# Side-chain substitutions in a nanobody against dihydroneopterin aldolase

The target was dihydroneopterin aldolase from Verrucomicrobium: MIMIHPDQIQIVGLDLPVRIGVPEEERENWQVLSADITMEMARGFDTMTDELSCTLDYSVAANQARDLAAGRPRLLLETLAAELVAYFLEDDRVDCVEVTLRKRILPGTNHVAVKMRRSKRVA

The starting binder was a nanobody (VHH): QVQLVETGGGLVQAGGSLRLSCAASGSTSSLKSMGWFRQAPGKEREFVATISLRFDLTYYADSVKGRFTISRDNGKNMVYLQMHSLKPEDTAIYYCAAAGRLATKNESEYDYWGQGTQVTVSS

The predicted pose of the binder on its target:
């Protein structure tokens, strides 16, 4: 069996309005994270018909990521990343999800980021 | 297999309210989303609203946004469509649908369908 590299849908540089941070003051104010969401598709692009039902709607996915992120305050970037990964892995069209979240600059850096990747199954 | 049964349809005056219910039974642990479609006489079936069953993220057709609310009970057995400010053009058979993916506006994303419940809005 020839190993096939999974085809991907990527949402890159998505603005996520959030209330997030360990200090309570940070959670009382809105911040904007920058997110990359990469989804490895269960089905190769060359096996699809030109129909929306064969793939995931990118604009809906972006809106749902924003809604999930904005829906409640959280202490940790790791928590939001895990929720976004778990959410998109629910879809049977998606085999793997990778999320990167970037938060505004601490002194001496451009940003702080967390990255999480999960696949549904490994044989 | 999954069975879906809609209830709550009926006759209502314009400006009125109704709440539709959809009960899911059978192998429901595989479901990731449930939603509502509607079909007026002589027209194609159209998307109304959907909800993700683990994360409660919702998505609405523009024609019902602000007037209809989709929700579910904690057990994932029941999905509701609360309809307010009903108009004669909302008259249709309303169908509950369910999927093993994060299905939204495309009816071909949905694996299971109910028999429908009639909603009639009089002027």
């Amino acid at each position: 069996m020839i190993m096939i590299h999974p085809d991907q849908i990527q949402i890159v540089g998505l603005d996520l309005p959030v209330r997030i941070g360990v200090p309570e003051e940070e959670r009382e104010n809105w911040q904007v994270l920058s997110a990359d969401i990469t989804m490895e598709m269960a089905r190769g692009f060359d096996t699809m018909t030109d129909e929306l039902s064969c793939t995931l709607d990118y604009s809906v996915a972006a809106n749902q990521a924003r809604d999930l992120a904005a829906g409640r305050p959280r202490l940790l970037l790791e928590t939001l990343a895990a929720e976004l990964v778990a959410y998109f892995l629910e879809d049977d069209r998606v085999d793997c999800v990778e999320v990167t979240l970037r938060k505004r600059i601490l002194p001496g850096t451009n940003h702080v980021a967390v990255k999480m990747r999960r696949s549904k199954r490994v044989a | 297999q999954v069975q879906l049964v809609e209830t709550g349809g009926g006759l209502v005056q314009a400006g009125g309210s109704l709440r539709l219910s959809c009960a899911a039974s059978g192998s429901t642990s595989s479901l990731k989303s449930m939603g509502w479609f509607r079909q007026a006489p002589g027209k194609e079936r159209e998307f109304v609203a959907t909800i993700s069953l683990r994360f409660d993220l919702t998505y609405y057709a523009d024609s019902v946004k602000g007037r209809f609310t989709i929700s579910r009970d904690n057990g994932k057995n029941m999905v509701y469509l609360q309809m307010h400010s009903l108009k004669p053009e909302d008259t249709a058979i309303y169908y509950c649908a369910a999927a093993g993916r994060l299905a939204t506006k495309n009816e071909s994303e949905y694996d299971y369908w109910g028999q429908g419940t009639q909603v009639t809005v009089s002027s």

The site was largely helical. It combined the target's hydrophobic Val60, Leu68, Ala86 and Tyr87 with polar Gln64 and a charged stretch from Glu90 to Arg93. The nanobody approached it mainly through its CDR2 and CDR3 loops.

All structures and effects came from computed assessments of the interface, not from experiment. Each variant was built on, and compared with, the best design so far, called the current lead. Residues are numbered sequentially along each chain rather than by an antibody scheme, and substitutions always refer to the binder.

## Glu109Ser

Glu109 in CDR3 formed a salt bridge with the target's Arg93. Its replacement by serine scored above the starting design and became the current lead. Serine only grazed the target, while binder Thr104 gained a hydrogen bond to target Asp57 and binder Leu57 a backbone hydrogen bond to target Gln64. These adjustments may have outweighed the lost charge pair, but the local contacts did not explain the gain.

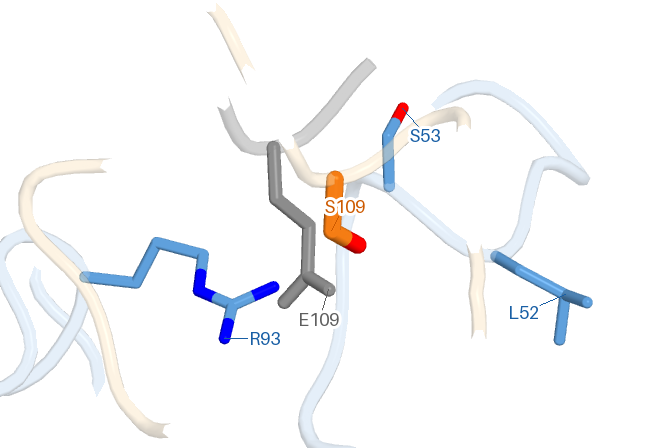
Glu109Ser beside target Leu52, Ser53 and Arg93, with the old side chain gray, the new one orange and target residues blue. In every panel, a dashed line is a polar contact in that particular model; some don't hold up in repeat predictions, and the text doesn't count them.

## Leu102Arg

Leu102 in CDR3 lay against the target's Tyr87, Phe88 and Asp91, with a backbone hydrogen bond to the last. Arginine was predicted to be tolerated, scoring about level, and the lead was unchanged. It kept the packing and added hydrogen bonds to target Gln64, Tyr87 and the Glu90 backbone, plus a salt bridge with Asp91. Repulsion from target Arg93 and lost CDR2 contacts may have cancelled these gains.

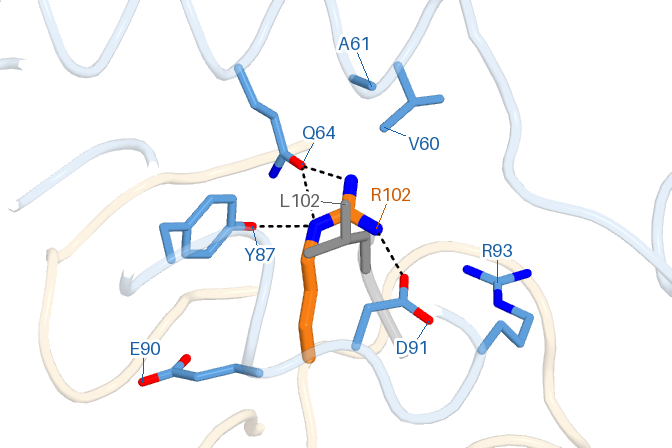
Leu102Arg among target Gln64, Tyr87, Glu90, Asp91 and Arg93.

## Lys105Tyr

Lys105 in CDR3 paired with the target's Asp57, hydrogen-bonded to Ser59 and rested on Val60. Tyrosine was expected to reduce affinity sharply and was dropped. The nanobody shifted, leaving the ring with only marginal contact. Loss of the polar contacts may have contributed, or the loop may simply have accommodated a rigid ring poorly.

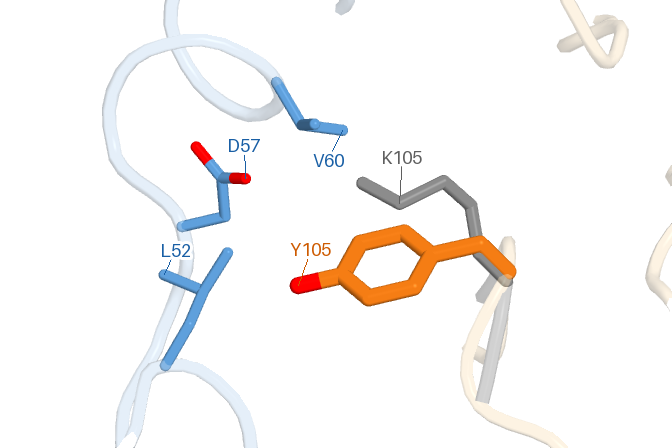
Lys105Tyr near target Leu52, Asp57 and Val60, with the old binder laid onto the new pose.

## Thr104Leu

Thr104 in CDR3 touched the target's Asp57 and hydrogen-bonded to it. The leucine variant scored far below the current lead and was set aside. No reliable binding pose emerged. Leucine has no hydroxyl, so it probably removed a bond on which this particular arrangement of CDR3 depended.

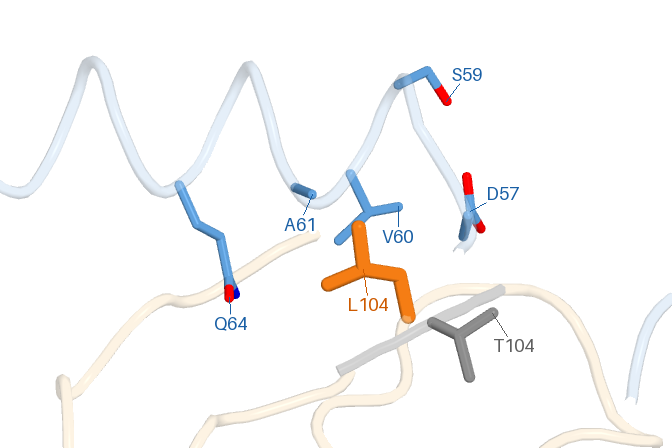
Thr104Leu near target Asp57, Ser59 and Val60, with the variant laid onto the earlier design's pose.

## Leu102Arg with Thr104Leu

This variant replaced both Leu102, beside the target's Tyr87, Phe88 and Asp91, and Thr104, the partner of target Asp57. The combination was predicted to be advantageous and became the current lead.

The nanobody settled into a shifted pose. Arg102 again bonded to target Gln64, Tyr87, Glu90 and Asp91, Leu104 lightly brushed the surface, and binder Phe55 reached target Glu83. Neither substitution had helped alone. Plausibly, arginine supplied an anchor that made the bond to Asp57 dispensable, while giving up that bond let the loop move.

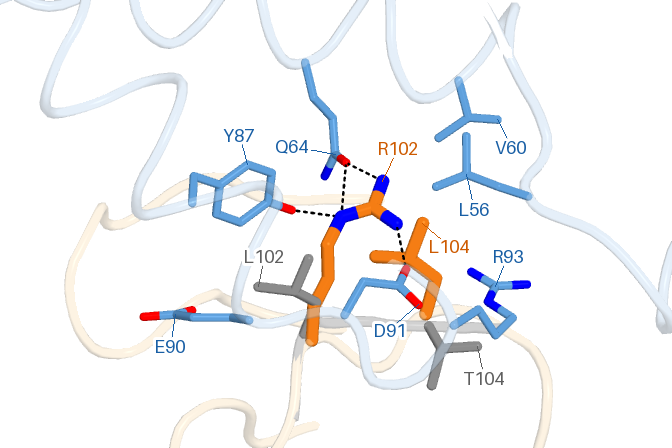
Leu102Arg and Thr104Leu near target Val60, Gln64, Tyr87 and Asp91, with the old binder laid onto the new pose.

## Lys105Tyr in the shifted pose

Lys105 now made only glancing contact with the target's Leu52. Tyrosine at this position was predicted to be severely damaging and was not kept. The model could not place the nanobody with confidence. With no salt bridge left to lose, the contacts offered no explanation, although an effect on loop shape would fit both tyrosine variants.

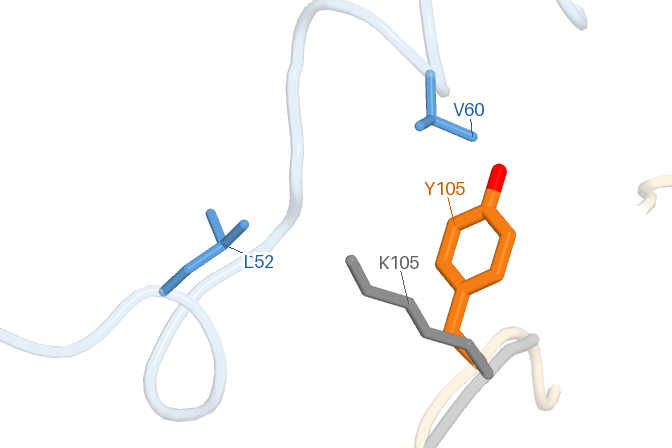
Lys105Tyr near target Leu52 and Val60, with the variant laid onto the earlier design's pose.

## Arg102Gln

Arg102 linked the target's Gln64, Tyr87, Glu90 and Asp91. With glutamine in its place, the design scored far below the current lead, which was retained. The variant had no dependable pose. Glutamine can form hydrogen bonds but is shorter and uncharged, which suggested that this lead relied on arginine's reach, its salt bridge or both.

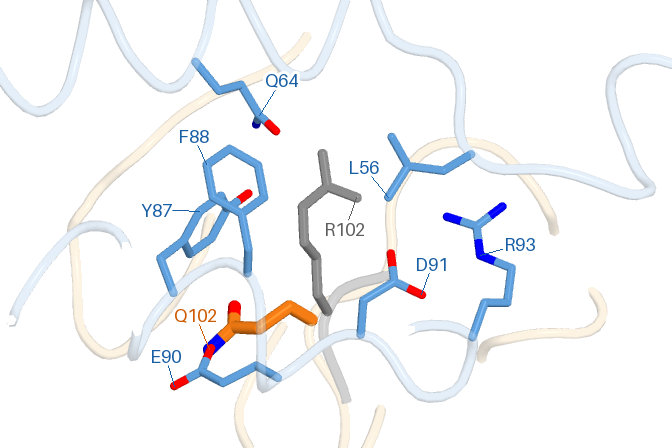
Arg102Gln among target Gln64, Tyr87, Glu90 and Asp91, with the variant laid onto the earlier design's pose.

## Tyr59Val with Arg101Glu

Tyr59 in CDR2 rested on the target's Val60, and Arg101 in CDR3 formed a salt bridge with target Asp92. Together, valine and glutamate were expected to reduce affinity greatly, and neither was carried forward. No convincing complex was found. Valine may have been too short to reach Val60, and glutamate may have been repelled by Asp92, but their shares could not be separated.

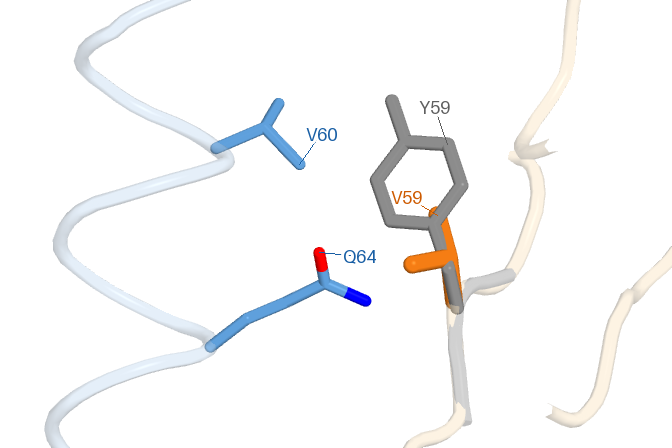
Tyr59Val near target Val60 and Gln64, with the variant laid onto the earlier design's pose.

## Leu57Asp

Binder Leu57 in CDR2 nestled among the target's Gln64, Asp67, Leu68 and Tyr87. Aspartate was predicted to be highly damaging and was rejected. The binding pose became uncertain. A carboxylate here would probably have shed water to face Leu68 and Tyr87 while also approaching the like charge of Asp67.

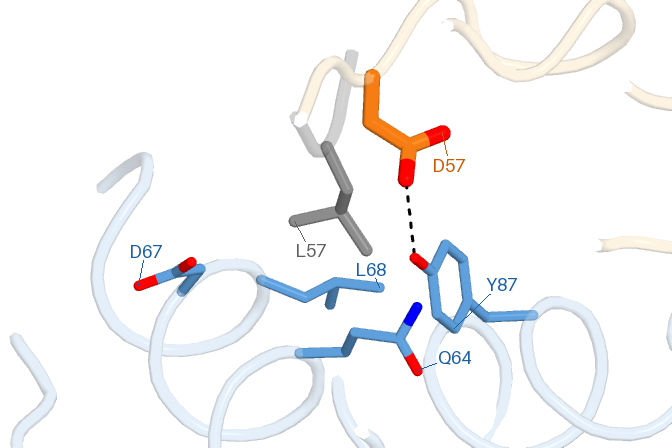
Leu57Asp among target Gln64, Asp67, Leu68 and Tyr87.

## Leu57Phe with Leu104Ile

Binder Leu57 occupied that same patch, whereas Leu104 only skimmed the target's Val60, Gln64 and Tyr87. The double variant scored far below the current lead and was discarded. Although both positions stayed hydrophobic, no trustworthy pose was obtained. The phenyl ring may have been too bulky, or isoleucine's branching may have disturbed CDR3.

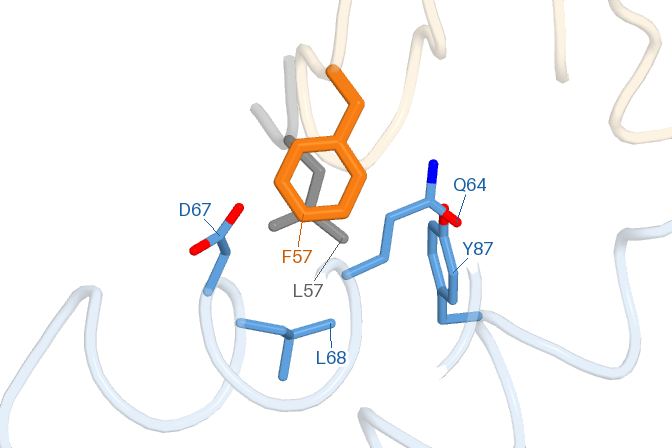
Leu57Phe among target Gln64, Asp67, Leu68 and Tyr87.

## Lys32Tyr with Phe55Met

Lys32 in CDR1 leaned on the target's Glu90, and Phe55 in CDR2 covered target Leu68, Glu83, Ala86 and Tyr87. A large reduction in affinity was expected for this pair, so the lead stood. The nanobody could not be positioned reliably. Flexible methionine may have been a poor stand-in for a flat ring, though the loss of positive charge beside Glu90 could also have mattered.

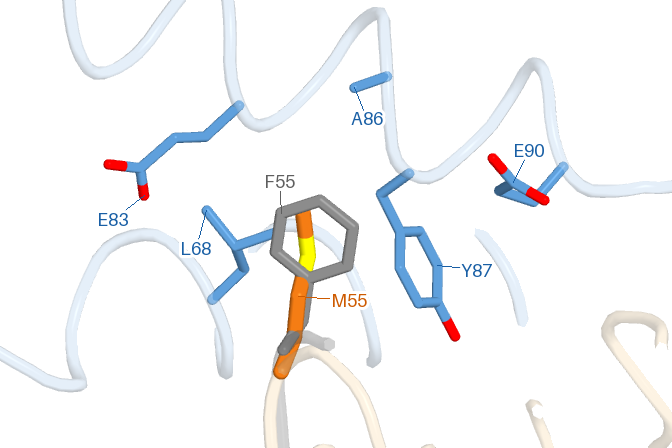
Phe55Met against target Leu68, Glu83, Ala86, Tyr87 and Glu90.

## Ser52Asn with Ser109Asp

Binder Ser52 in CDR2 scarcely reached the target's Tyr87 and Glu90, and Ser109 had no lasting target contact. These substitutions together were expected to enhance affinity, and the variant became the current lead.

Asn52 packed against target Tyr87 and hydrogen-bonded to Glu90. Asp109 formed a salt bridge with target Arg93, which no longer lay close to binder Arg102. The longer amide appeared to close a gap, and the acid may have drawn Arg93 away from a like charge. Neither was tested alone, so the credit belonged to the pair.

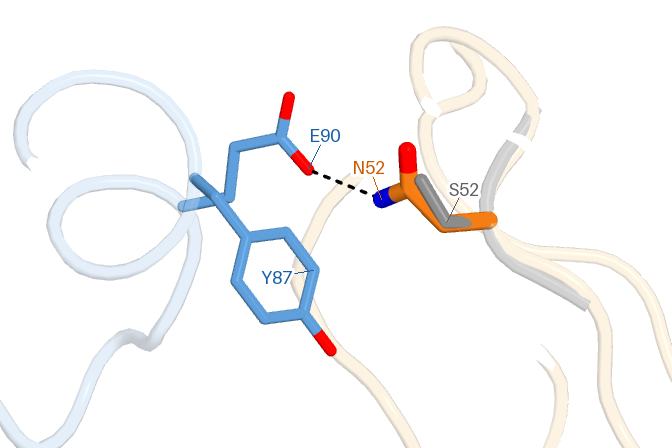
Ser52Asn beside target Tyr87 and Glu90.

## Phe55Ile with Asp109Lys

Phe55 spanned the target's Leu68, Glu83, Ala86 and Tyr87, while Asp109 paired with target Arg93. The variant scored far below the current lead and was not adopted. Isoleucine retained only Leu68 and Tyr87. Lys109 found a salt bridge with target Asp92 but sat near the positive Arg93. Reduced packing and charge repulsion could each have contributed.

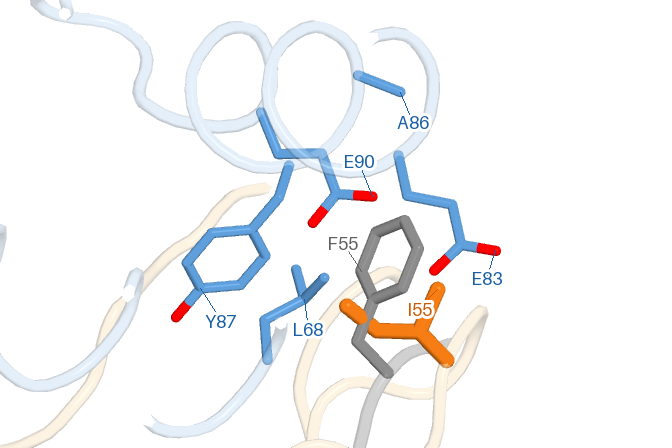
Phe55Ile against target Leu68, Glu83, Ala86, Tyr87 and Glu90.

## Phe55Leu

Here Phe55, on the target's Leu68, Glu83, Ala86 and Tyr87, was replaced alone. Leucine was predicted to be strongly damaging, and phenylalanine stayed. Leu55 touched only target Ala86, the pose moved, and binder Asn52 lost its packing on target Tyr87. This isolated change suggested that the patch needed the breadth of the ring as well as its hydrophobicity.

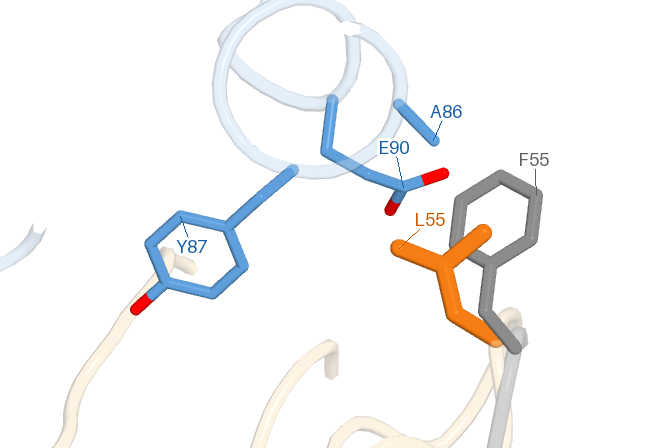
Phe55Leu near target Ala86, Tyr87 and Glu90, with the old binder laid onto the new pose.

## Thr28Ile with Arg102Lys

Thr28 in CDR1 made no persistent target contact, whereas Arg102 engaged the target's Gln64, Tyr87, Phe88, Glu90 and Asp91. This variant scored below the current lead and was not retained. Ile28 stayed clear of the target. Lysine preserved the Asp91 salt bridge and the backbone bond to Glu90, but lost the hydrogen bonds to Gln64 and Tyr87. Charge alone probably could not replace arginine's guanidinium group, although an indirect effect of Ile28 was not excluded.

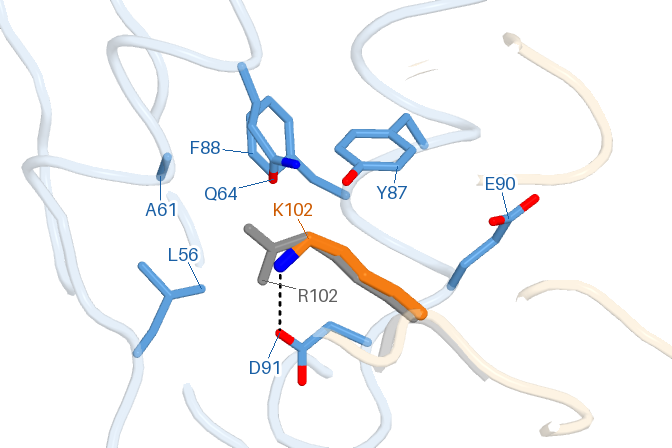
Arg102Lys among target Gln64, Tyr87, Phe88, Glu90 and Asp91.

## Leu104Arg with Asp109Glu

Leu104 lay loosely over the target's Val60, Gln64 and Tyr87, and Asp109 held target Arg93. The two substitutions were predicted to be very damaging, leaving the lead in place. Arg104 packed on Val60, but both it and binder Arg102 lay near target Arg93, while Glu109 made no stable contact. Crowded positive charges without a compensating acid were a likely cause.

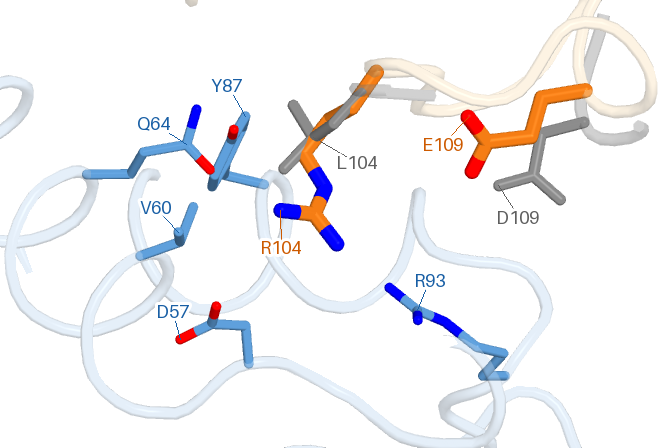
Leu104Arg and Asp109Glu near target Asp57, Val60, Gln64, Tyr87 and Arg93.

## What the target wants from a binder

The best design carried Ser52Asn, Leu102Arg, Thr104Leu and Glu109Asp relative to the start. It scored far above the starting nanobody, and its interface was predicted with confidence.

Its sequence was: QVQLVETGGGLVQAGGSLRLSCAASGSTSSLKSMGWFRQAPGKEREFVATINLRFDLTYYADSVKGRFTISRDNGKNMVYLQMHSLKPEDTAIYYCAAAGRRALKNESDYDYWGQGTQVTVSS

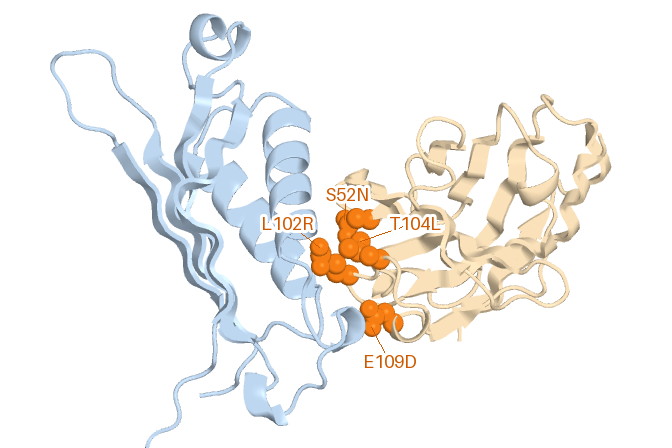
The final complex, with the target pale blue, the binder pale orange and side chains that differ from the start as orange spheres.

The predictions favored a hydrophobic CDR2 contact around the target's Leu68 and Tyr87, with an aromatic ring at binder position 55 and leucine at 57. In CDR3 they favored arginine at 102, bridging target Gln64, Tyr87 and Asp91, together with leucine at 104, which helped only in that partnership. Binder Asn52 facing target Glu90 and binder Asp109 facing target Arg93 were favored as a pair. The binder's Lys32, Tyr59 and Arg101 completed the interface at target Glu90, Val60 and Asp92, though none was tested alone.

The predictions argued against aliphatic replacements for binder Phe55, an acid at 57, tyrosine at 105, and glutamine or probably lysine at 102. Variants that added positive charge near target Arg93 from positions 104 or 109 also fared poorly, although each carried a second substitution.